The target is an antibiotic biosynthesis monooxygenase from Roseobacteraceae. The site spans two helices, the end of a strand and two loops, one of them rich in arginine.

Target sequence: MNEIVIIARIVPEDGQSDLVRAAIEELAFASREEAGNKGYDVFVSPHRRSEFLIHEIWSGAQAIINHGRMSHMVRFKEAVNGKAQISVQKLAKL

The binder is an antibody Fv with a heavy chain (HC) and a light chain (LC), each numbered sequentially rather than by an antibody scheme.

Starting design: VH: QVQLQQSGPRLVRPSQTLSLTCAISGDSINAKGSTWSWIRQSPSRGLEWLGRTFGRSSRYNKYAVSVESRITVNPDTSRNQFTLQLNSVTPEDTALYYCARVKELDGGSDPIFYWGQGTLVTVSS VL: QSALTQPASVSGSPGQSITISCTGTSSDVGFGFSVHWYQQHPDKAPKVLLYEVSKRPSGVSSRFSGSKSGNTASLTISGLQAEDQADYHCQSITLRGRRVFGGGTKLTVL

In silico complex, binder last:
């Protein structure tokens, strides 16, 4: 019943920005189709094309667990492994 | 010193497939931070970016919306080259075709410094 | 089609300054700094003149300068010279990472 907000920050390594962007676009398209997803928005920095922010809304903890096991998540992790720094924050809406 | 050498037929009939090749010398198609593009130029449309590939595979290829249903860009690592295929051409596809290297600079800046010599392709019966 | 808008032609006399505009939208020219300018002489491939709005590559004269305000980027050529007669193209990148060019501007030096 309680929605969970995730903020993911993705910073590609030098020379990897276009590849990481492409992988993020594929991930976002598939993630929006998951039953537990309530929002999946990708943002890009206006001054650095090499920084991405993802704002995610999930129906609950089980939805996030399911998301982590999806084939599109596995493909994303493989595509960007060693090519980007990723930080993730789990948040509650005030 | 990277050089891009284009080859392919200069006349294609309507409804056929336009195929061009861009051979790369002076660096590898797999060079870090590089993507490989096709761009065309016509009097009526100016310069048009058509699409790009990463060199290792076509998985993350991106194409211009205007041609995405008809275009394929294929990297070929073994020959250090990449190709353009544009299906079902019409006279509107008559243009000067360029291949290009986009090498990403710090901060993601990506001007197109490296252009092939250009190939004028006429689509006509 | 989201082609950027440039004037079709501009003219000036040697020694004058001229400005070529490039107008897009808030999702390309108006977003960030990914605006590039190319100079193209007849029968030649385009050559980078400015990148990231105003940065000059090595070998490009300081007579060429660039700026951006809102959704319009500008290329200014000061001290116009005969060899500046060429086509000028602007390019931006959409939020989805697709490249988009302006229609091009033919500069005539009188």
């Amino acid at each position: 019943m309680n929605e969970i907000v995730i903020i993911a920050r993705i910073v590609p390594e030098d020379g990897q920005s276009d590849l990481v962007r492409a992988a993020i676009e594929e991930l976002a398209f598939a993630s929006r189709e998951e039953a537990g997803n309530k929002g999946y928005d990708v943002f890009v920095s206006p001054h650095r094309r090499s920084e991405f922010l993802i704002h995610e809304i999930w129906s609950g903890a089980q939805a996030i667990i399911n998301h982590g096991r999806m084939s599109h998540m596995v493909r994303f992790k493989e595509a960007v492994n060693g090519k980007a720094q990723i930080s993730v924050q789990k948040l509650a809406k005030l | 010193q990277v050089q891009l050498q284009q080859s392919g037929p200069r006349l294609v009939r309507p409804s056929q497939t336009l195929s061009l090749t861009c051979a790369i010398s002076g660096d590898s198609i797999n060079a870090k931070g590089s993507t490989w593009s096709w761009i065309r130029q016509s009097p009526s449309r100016g310069l048009e970016w058509l699409g790009r590939t990463f060199g290792r595979s076509s998985r993350y290829n991106k194409y211009a919306v205007s041609v995405e249903s008809r275009i394929t860009v294929n990297p070929d690592t073994s020959r250090n080259q990449f190709t353009l295929q544009l299906n079902s051409v019409t006279p509107e596809d008559t243009a000067l075709y360029y291949c290009a290297r986009v090498k990403e600079l710090d901060g993601g800046s990506d001007p197109i410094f490296y252009w092939g010599q250009g190939t004028l392709v006429t689509v006509s019966s | 089609q989201s082609a950027l808008t440039q004037p079709a032609s501009v003219s000036g006399s040697p020694g004058q300054s001229i400005t070529i505009s490039c107008t897009g939208t808030s999702s390309d020219v108006g977003f960030g700094f990914s605006v590039h300018w190319y100079q193209q002489h007849p029968d030649k491939a385009p050559k980078v003149l400015l990148y990231e709005v105003s940065k000059r590559p090595s070998g490009v004269s300081s007579r060429f300068s660039g700026s951006k305000s809102g959704n319009t980027a500008s290329l200014t050529i000061s001290g116009l010279q005969a060899e500046d007669q060429a086509d000028y193209h602007c390019q931006s990148i959409t939020l989805r990472g697709r490249r988009v060019f302006g229609g091009g501007t033919k500069l005539t030096v009188l």

At the start, HC CDR-H2 lies against the target's helices, HC CDR-H3 reaches toward target Gly15 and Ser17, and LC CDR-L1 covers target Val44 to His47. Every structure and effect described here comes from a computer model of the interface, and none is measured.

## Trial 1

If we make HC p.Phe54Asn and LC p.Phe33Gln, do we lose affinity?

Prediction: Yes, modelled affinity falls, and the start remains the working design. HC Phe54 rests on target Asp18 and Leu19, and LC Phe33 on target His47. With both rings replaced by polar amides, no reliable pose emerges. Lost aromatic packing is a plausible cause, though neither change is tested alone.

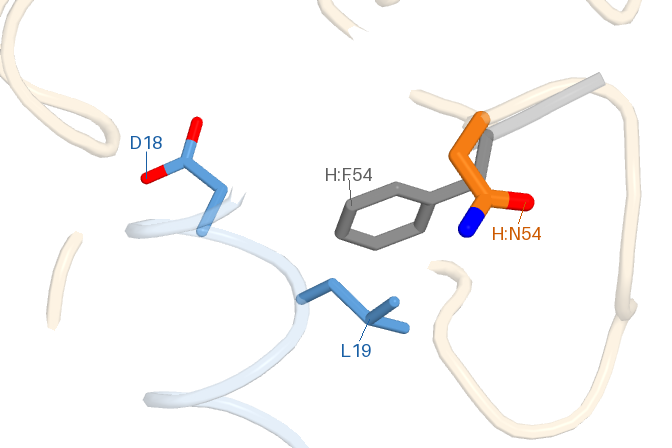
HC p.Phe54Asn overlaid on the earlier pose, with the old side chain gray, the new one orange, and target Asp18 and Leu19 blue. Only one of the repeated predictions is pictured each time, with dashes for its possible hydrogen bonds; the text follows the consensus of the predictions, so the two can differ.

## Trial 2

Can you tell me whether HC p.Arg59Lys with HC p.Gly107Arg damages the interface?

Prediction: Yes, binding likely suffers badly. HC Arg59 forms a salt bridge with target Glu26, while HC Gly107 grazes target Arg48, Arg49 and Ser50. The variant cannot be placed with confidence. An added arginine may crowd and repel that positive loop, and lysine may bridge less well.

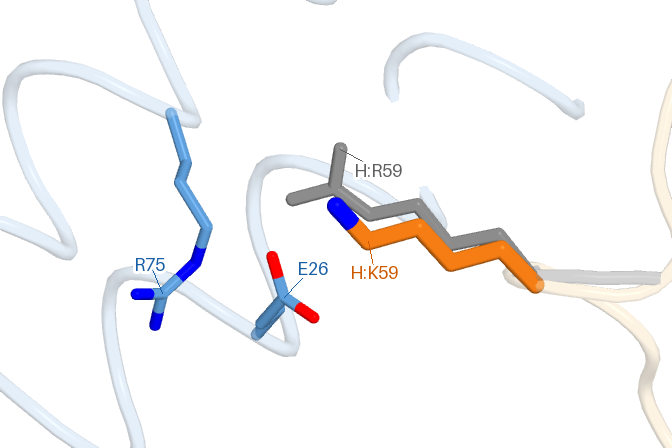
HC p.Arg59Lys overlaid on the earlier pose, beside target Glu26 and Arg75.

## Trial 3

Does LC p.Leu95Ile reduce the binder's affinity for the target?

Prediction: No, it raises predicted affinity and enters the working design. Either residue hydrogen-bonds to target Arg21 through its backbone, so that contact does not explain the gain. Elsewhere, target Arg48 picks up packing from LC Phe33 and a salt bridge from LC Glu52. These may outweigh its new proximity to positive LC Lys55 and the packing lost at target Arg49, Arg75 and Ala79.

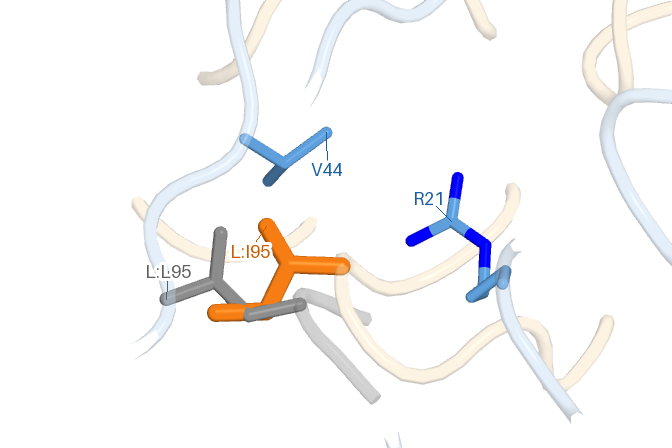
LC p.Leu95Ile with target Arg21 and Val44.

## Trial 4

Any binding penalty from HC p.Glu104Tyr with LC p.Ile95Leu?

Prediction: Yes, a large computed penalty. HC Glu104 hydrogen-bonds to the backbone of target Ser17 and Asp18 at the start of a helix, where exposed amide groups suit a carboxylate. The variant has no dependable pose. Since the LC change only restores the starting residue, that loss of pose points to the tyrosine.

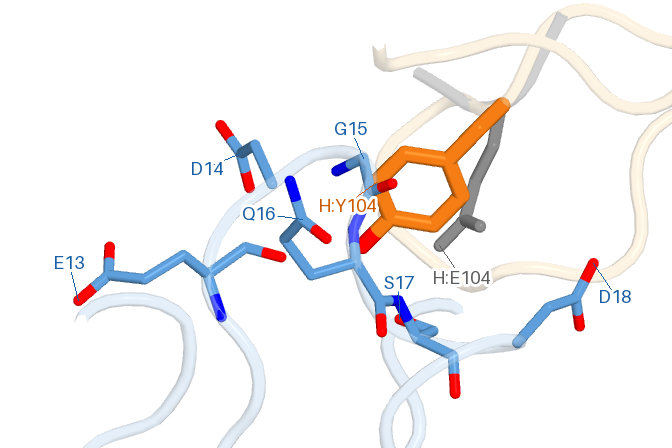
HC p.Glu104Tyr overlaid on the earlier pose, along target Glu13 to Asp18.

## Trial 5

If we make HC p.Leu105Ser and LC p.Phe33Tyr, do we lose affinity?

Prediction: No, we are expected to gain it, and both changes carry forward. HC Leu105 only brushes target Asp14 and Gly15, whereas serine makes a backbone-to-backbone hydrogen bond with that glycine. The smaller residue may let the loop settle closer. LC Tyr33 keeps a ring against target Arg48, HC Arg52 gains a salt bridge to target Asp18, and packing on target Arg75 and Ala79 returns. The credit cannot be divided between the changes.

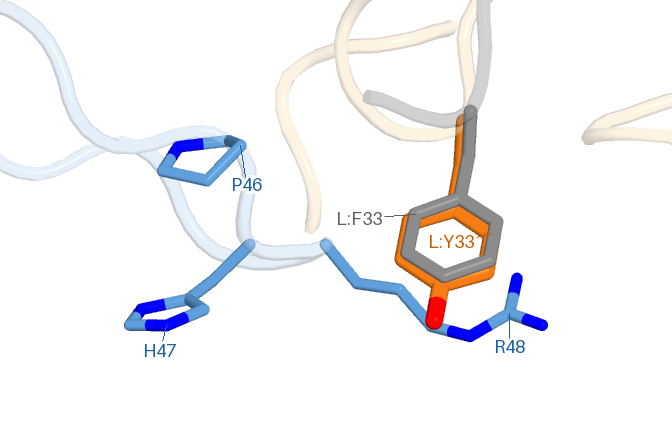
LC p.Phe33Tyr with target Pro46, His47 and Arg48.

## Trial 6

Would you be able to tell me whether LC p.Arg99Leu damages the interface?

Prediction: Yes, binding likely suffers greatly. LC Arg99, in CDR-L3, has no lasting contact with the target, yet the leucine variant yields no trustworthy pose. The contacts do not explain this.

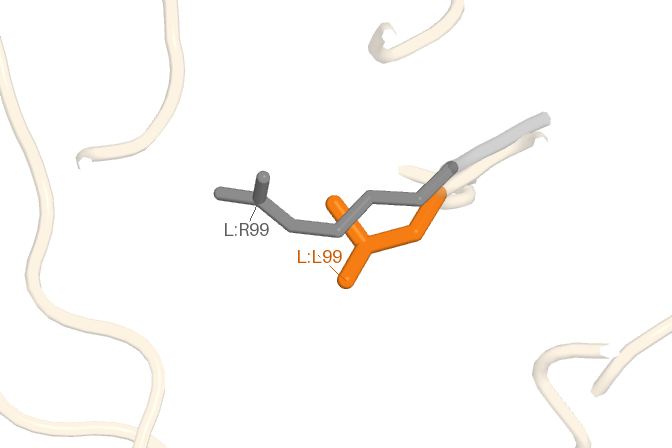
LC p.Arg99Leu, with no target residue near enough to draw.

## Trial 7

Do HC p.Thr35Ile and HC p.Asp106Asn reduce affinity?

Prediction: Yes, together they sharply reduce modelled affinity. In CDR-H1, isoleucine turns a glancing contact with target Asp18 into packing. HC Asn106 leaves target Asp14 and skims target Arg48 and Arg49. HC Gly107 gains a backbone hydrogen bond to target Ser50, while HC Glu104 stops packing against target Gln16. This mixed exchange does not account for so large a drop.

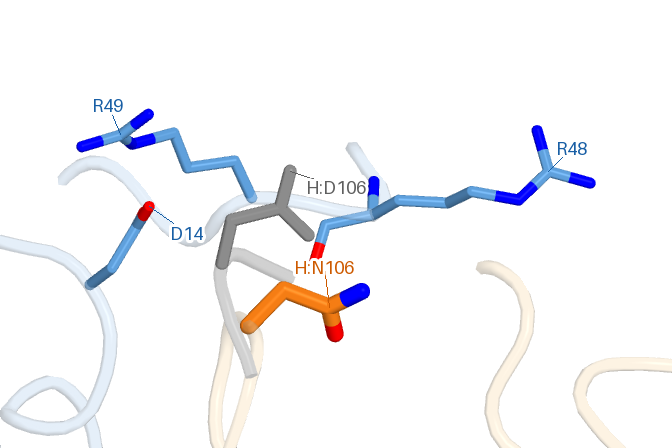
HC p.Asp106Asn with target Asp14, Arg48 and Arg49.

## Trial 8

Any binding penalty from HC p.Gly107Asp?

Prediction: Yes, a penalty is expected. Where glycine hardly meets the target's arginine loop, aspartate presses against target Arg48. The charges look compatible, but the pose shifts: HC Glu104 loses its hold on target Gln16, and HC Asp106 its packing with target Asp14. CDR-H3 may need glycine's small size or flexibility here.

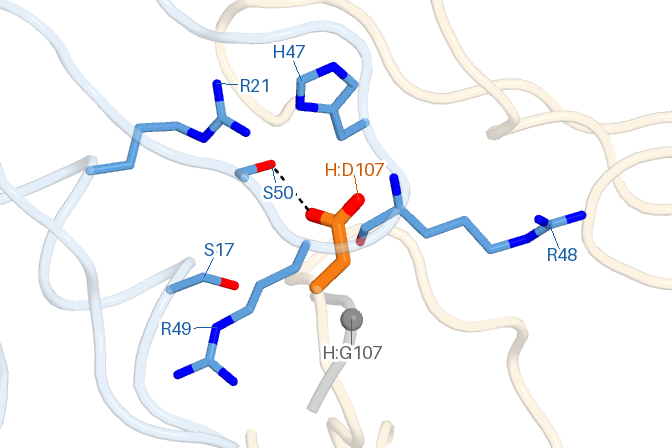
HC p.Gly107Asp with target Ser17, Arg21 and His47 to Ser50.

## Trial 9

If we make HC p.Ala31Ser and HC p.Gly107Asp, do we lose affinity?

Prediction: Yes, computed affinity falls steeply. HC position 31 has no stable target contact as either residue. HC Asp107 now lies against target Ser50, and again HC Glu104 loses its bond to the target Gln16 backbone and HC Asp106 its packing with target Asp14. HC Arg56 also nears target Lys83, which may add repulsion.

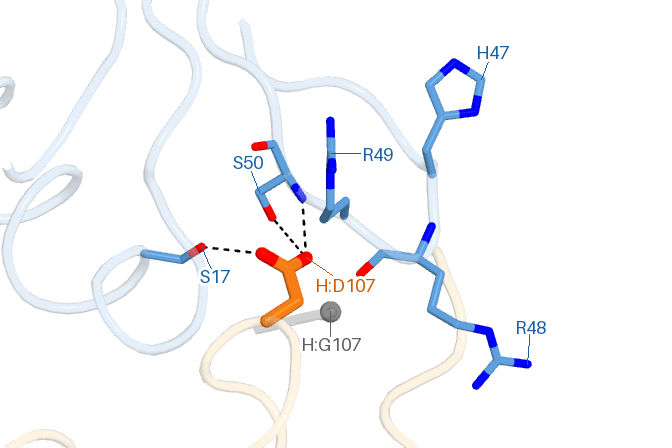
HC p.Gly107Asp with target Ser17 and His47 to Ser50.

## Trial 10

Can you tell me whether HC p.Glu104Tyr with LC p.Phe31Tyr harms the interface?

Prediction: Yes, binding likely suffers severely. In the working design, HC Glu104 bonds to the backbone of target Gln16, Ser17 and Asp18, and LC Phe31 covers target Val44, Ser45 and Pro46. No convincing pose is found for the variant. Tyrosine probably cannot reproduce the carboxylate's network, and the effect of the added LC hydroxyl remains unknown.

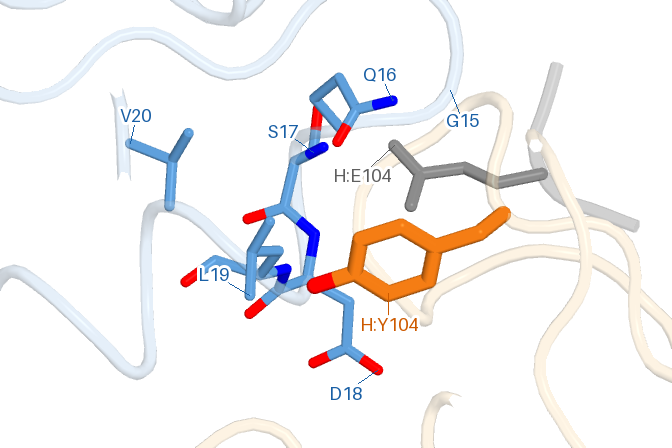
HC p.Glu104Tyr overlaid on the earlier pose, along target Gly15 to Val20.

## Trial 11

Do HC p.Tyr60Ile and LC p.Tyr33Glu reduce affinity?

Prediction: Yes, they greatly reduce expected affinity. HC Tyr60 spreads across target Leu19, Ala22, Ala23, Glu26 and Ala79, while LC Tyr33 leans on target Arg48. Without these rings, the binder's placement is uncertain. Isoleucine may be too short to cover the helical patch, and any attraction between glutamate and the target arginine does not rescue the pair.

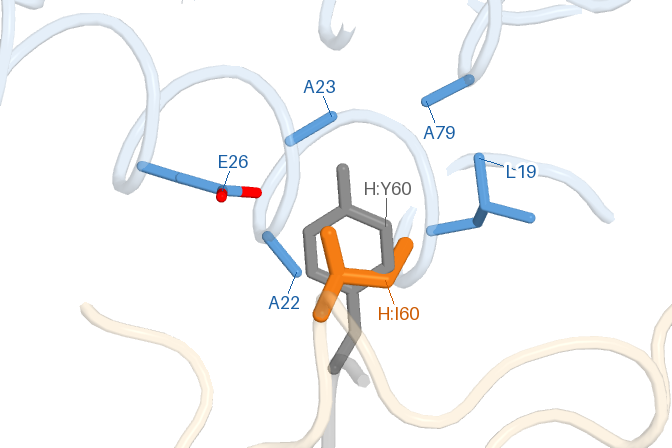
HC p.Tyr60Ile with target Leu19, Ala22, Ala23, Glu26 and Ala79.

## Trial 12

Any binding penalty from HC p.Arg52His with HC p.Asp106Asn?

Prediction: Yes, there is a modelled penalty. Histidine, shorter and mostly neutral, gives up the salt bridge from HC Arg52 to target Asp18. That aspartate now sits near the like charge of HC Glu104, while HC Asn106 makes only faint contacts. The lost bridge is a plausible cause, although the changes come together.

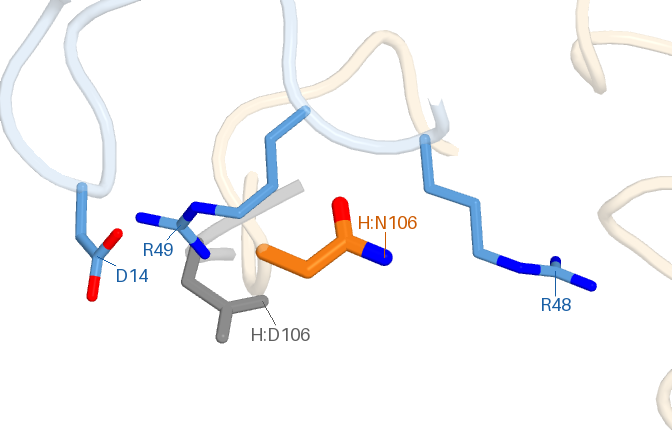
HC p.Asp106Asn near target Asp14, Arg48 and Arg49.

## Trial 13

If we make LC p.Val53Asp and LC p.Ile93Thr, do we lose affinity?

Prediction: Yes, predicted affinity falls a long way. Neither position holds the target before or after becoming polar, so the effect seems indirect. LC Tyr33 gains a hydrogen bond to target Arg21, but HC Glu104 loses its bonds to the backbone of target Gln16 and Ser17 and approaches negative target Asp18.

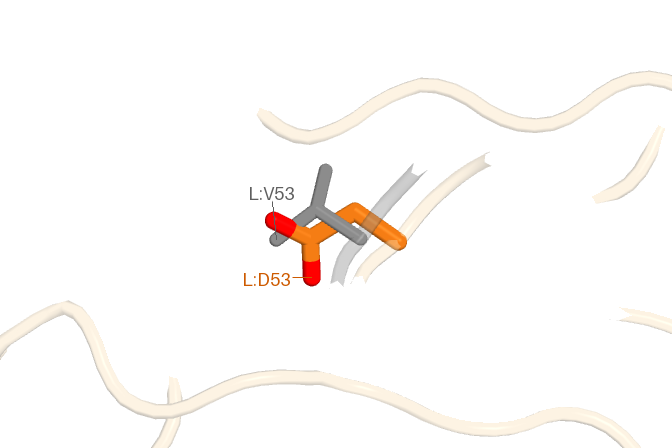
LC p.Val53Asp, with no target residue within drawing range.

## Trial 14

Could you tell me whether HC p.Gly107Asp with LC p.Arg98Ile damages the interface?

Prediction: Yes, binding likely suffers. LC position 98 makes no consistent target contact either way. The binder shifts, and HC Asp107 meets target Gln62 instead of the arginine loop. CDR-H3 again loses contacts with target Asp14 and Gln16, as it does with the aspartate alone.

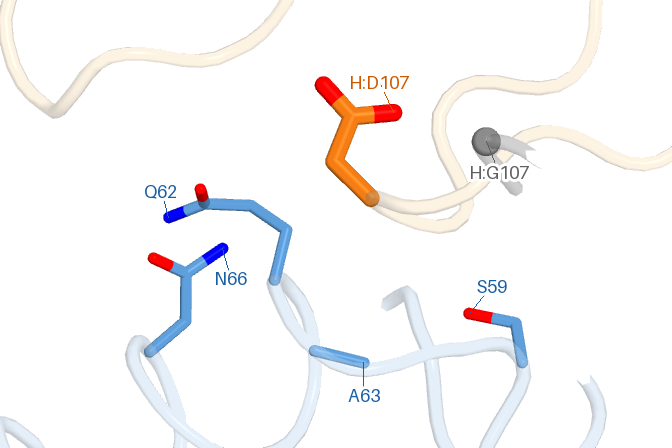
HC p.Gly107Asp, with the earlier binder overlaid on the new pose, near target Ser59, Gln62, Ala63 and Asn66.

## Trial 15

Do HC p.Gly107Asp and HC p.Asp110Ser reduce affinity?

Prediction: Yes, they reduce computed affinity by a wide margin. HC position 110 has no firm target contact before or after. HC Asp107 rests on target Arg48, while HC Glu104 loses its bonds to the backbone of target Gln16 and Ser17. Every variant with HC Asp107 loosens this anchor, suggesting that the added side chain disturbs the loop.

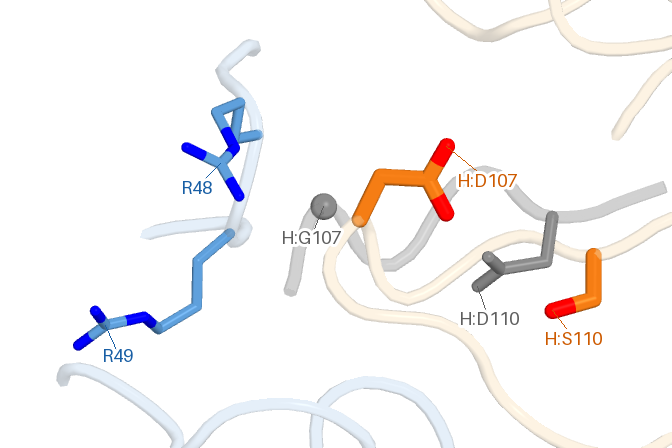
HC p.Gly107Asp and HC p.Asp110Ser with target Arg48 and Arg49.

## Trial 16

Any binding penalty from HC p.Asp106Asn alone?

Prediction: Essentially none is predicted, and no bonus either, so the working design keeps aspartate. Asparagine removes a like-charge pairing with target Asp14, and HC Gly107 gains a backbone bond to target Ser50. Packing lost at target Asp14, Gln16 and Arg75 may cancel those benefits.

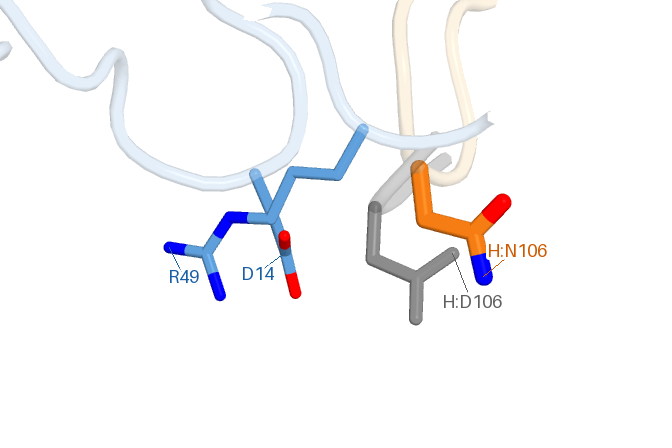
HC p.Asp106Asn with target Asp14 and Arg49.

## Trial 17

If we make HC p.Thr35Ile and HC p.Phe113Asp, do we lose affinity?

Prediction: No, we gain modelled affinity, and both changes join the working design. HC Ile35 packs against target Asp18, which threonine scarcely reaches, while HC position 113 has no regular target contact in either form. HC Gly107 gains its backbone bond to target Ser50, and HC Asp106 leaves target Asp14 for salt bridges with target Arg48 and Arg49. That better charge match may explain the contrast with trial 7, where the same isoleucine accompanies neutral HC Asn106. Neither change is isolated, however.

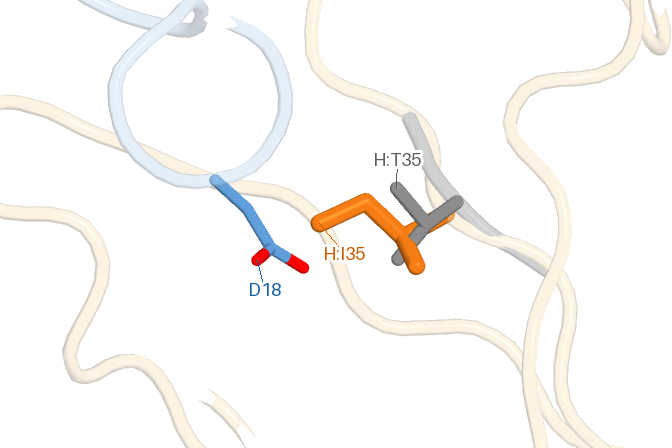
HC p.Thr35Ile with target Asp18.

## What does this target want from a binder?

The best design overall comes from trial 17 and is predicted to bind far better than the start, with a confidently modelled interface. It carries HC p.Thr35Ile, HC p.Leu105Ser, HC p.Phe113Asp, LC p.Phe33Tyr and LC p.Leu95Ile.

Final design: VH: QVQLQQSGPRLVRPSQTLSLTCAISGDSINAKGSIWSWIRQSPSRGLEWLGRTFGRSSRYNKYAVSVESRITVNPDTSRNQFTLQLNSVTPEDTALYYCARVKESDGGSDPIDYWGQGTLVTVSS VL: QSALTQPASVSGSPGQSITISCTGTSSDVGFGYSVHWYQQHPDKAPKVLLYEVSKRPSGVSSRFSGSKSGNTASLTISGLQAEDQADYHCQSITIRGRRVFGGGTKLTVL

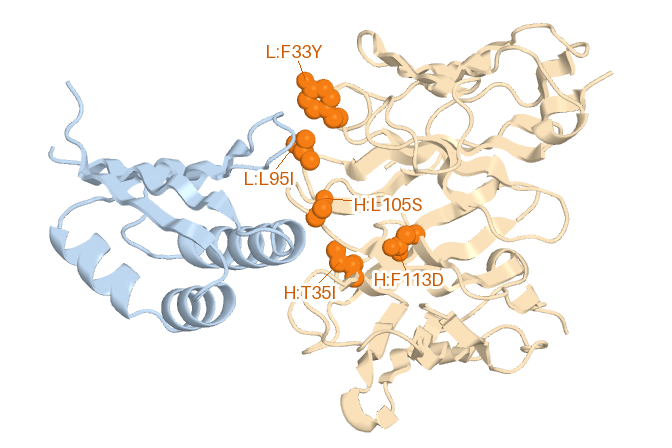
The whole final complex, with the target pale blue, the binder pale orange and side chains that differ from the start as orange spheres.

The predictions favor a carboxylate at HC 104 against the backbone of target Gln16 to Asp18, in a loop with serine at HC 105 and glycine at HC 107. They favor aromatic rings at HC 54 and 60 on the target's helices, and at LC 31 and 33 along target Val44 to Arg48, with isoleucine preferred to leucine at LC 95.

The favored design also matches charges: HC Arg52, Arg59 and Lys62 face target Asp18, Glu26 and Glu25 respectively, while HC Asp106 and LC Glu52 meet the target's arginine loop. Many of these preferences rest on paired changes or on contacts alone.

The predictions disfavor tyrosine at HC 104, aspartate at HC 107, and the pairs that strip interface rings or replace HC Arg52 or Arg59. They also favor keeping LC Arg99 and the pair LC Val53 and Ile93, even though these make no steady contact with the target in the final design.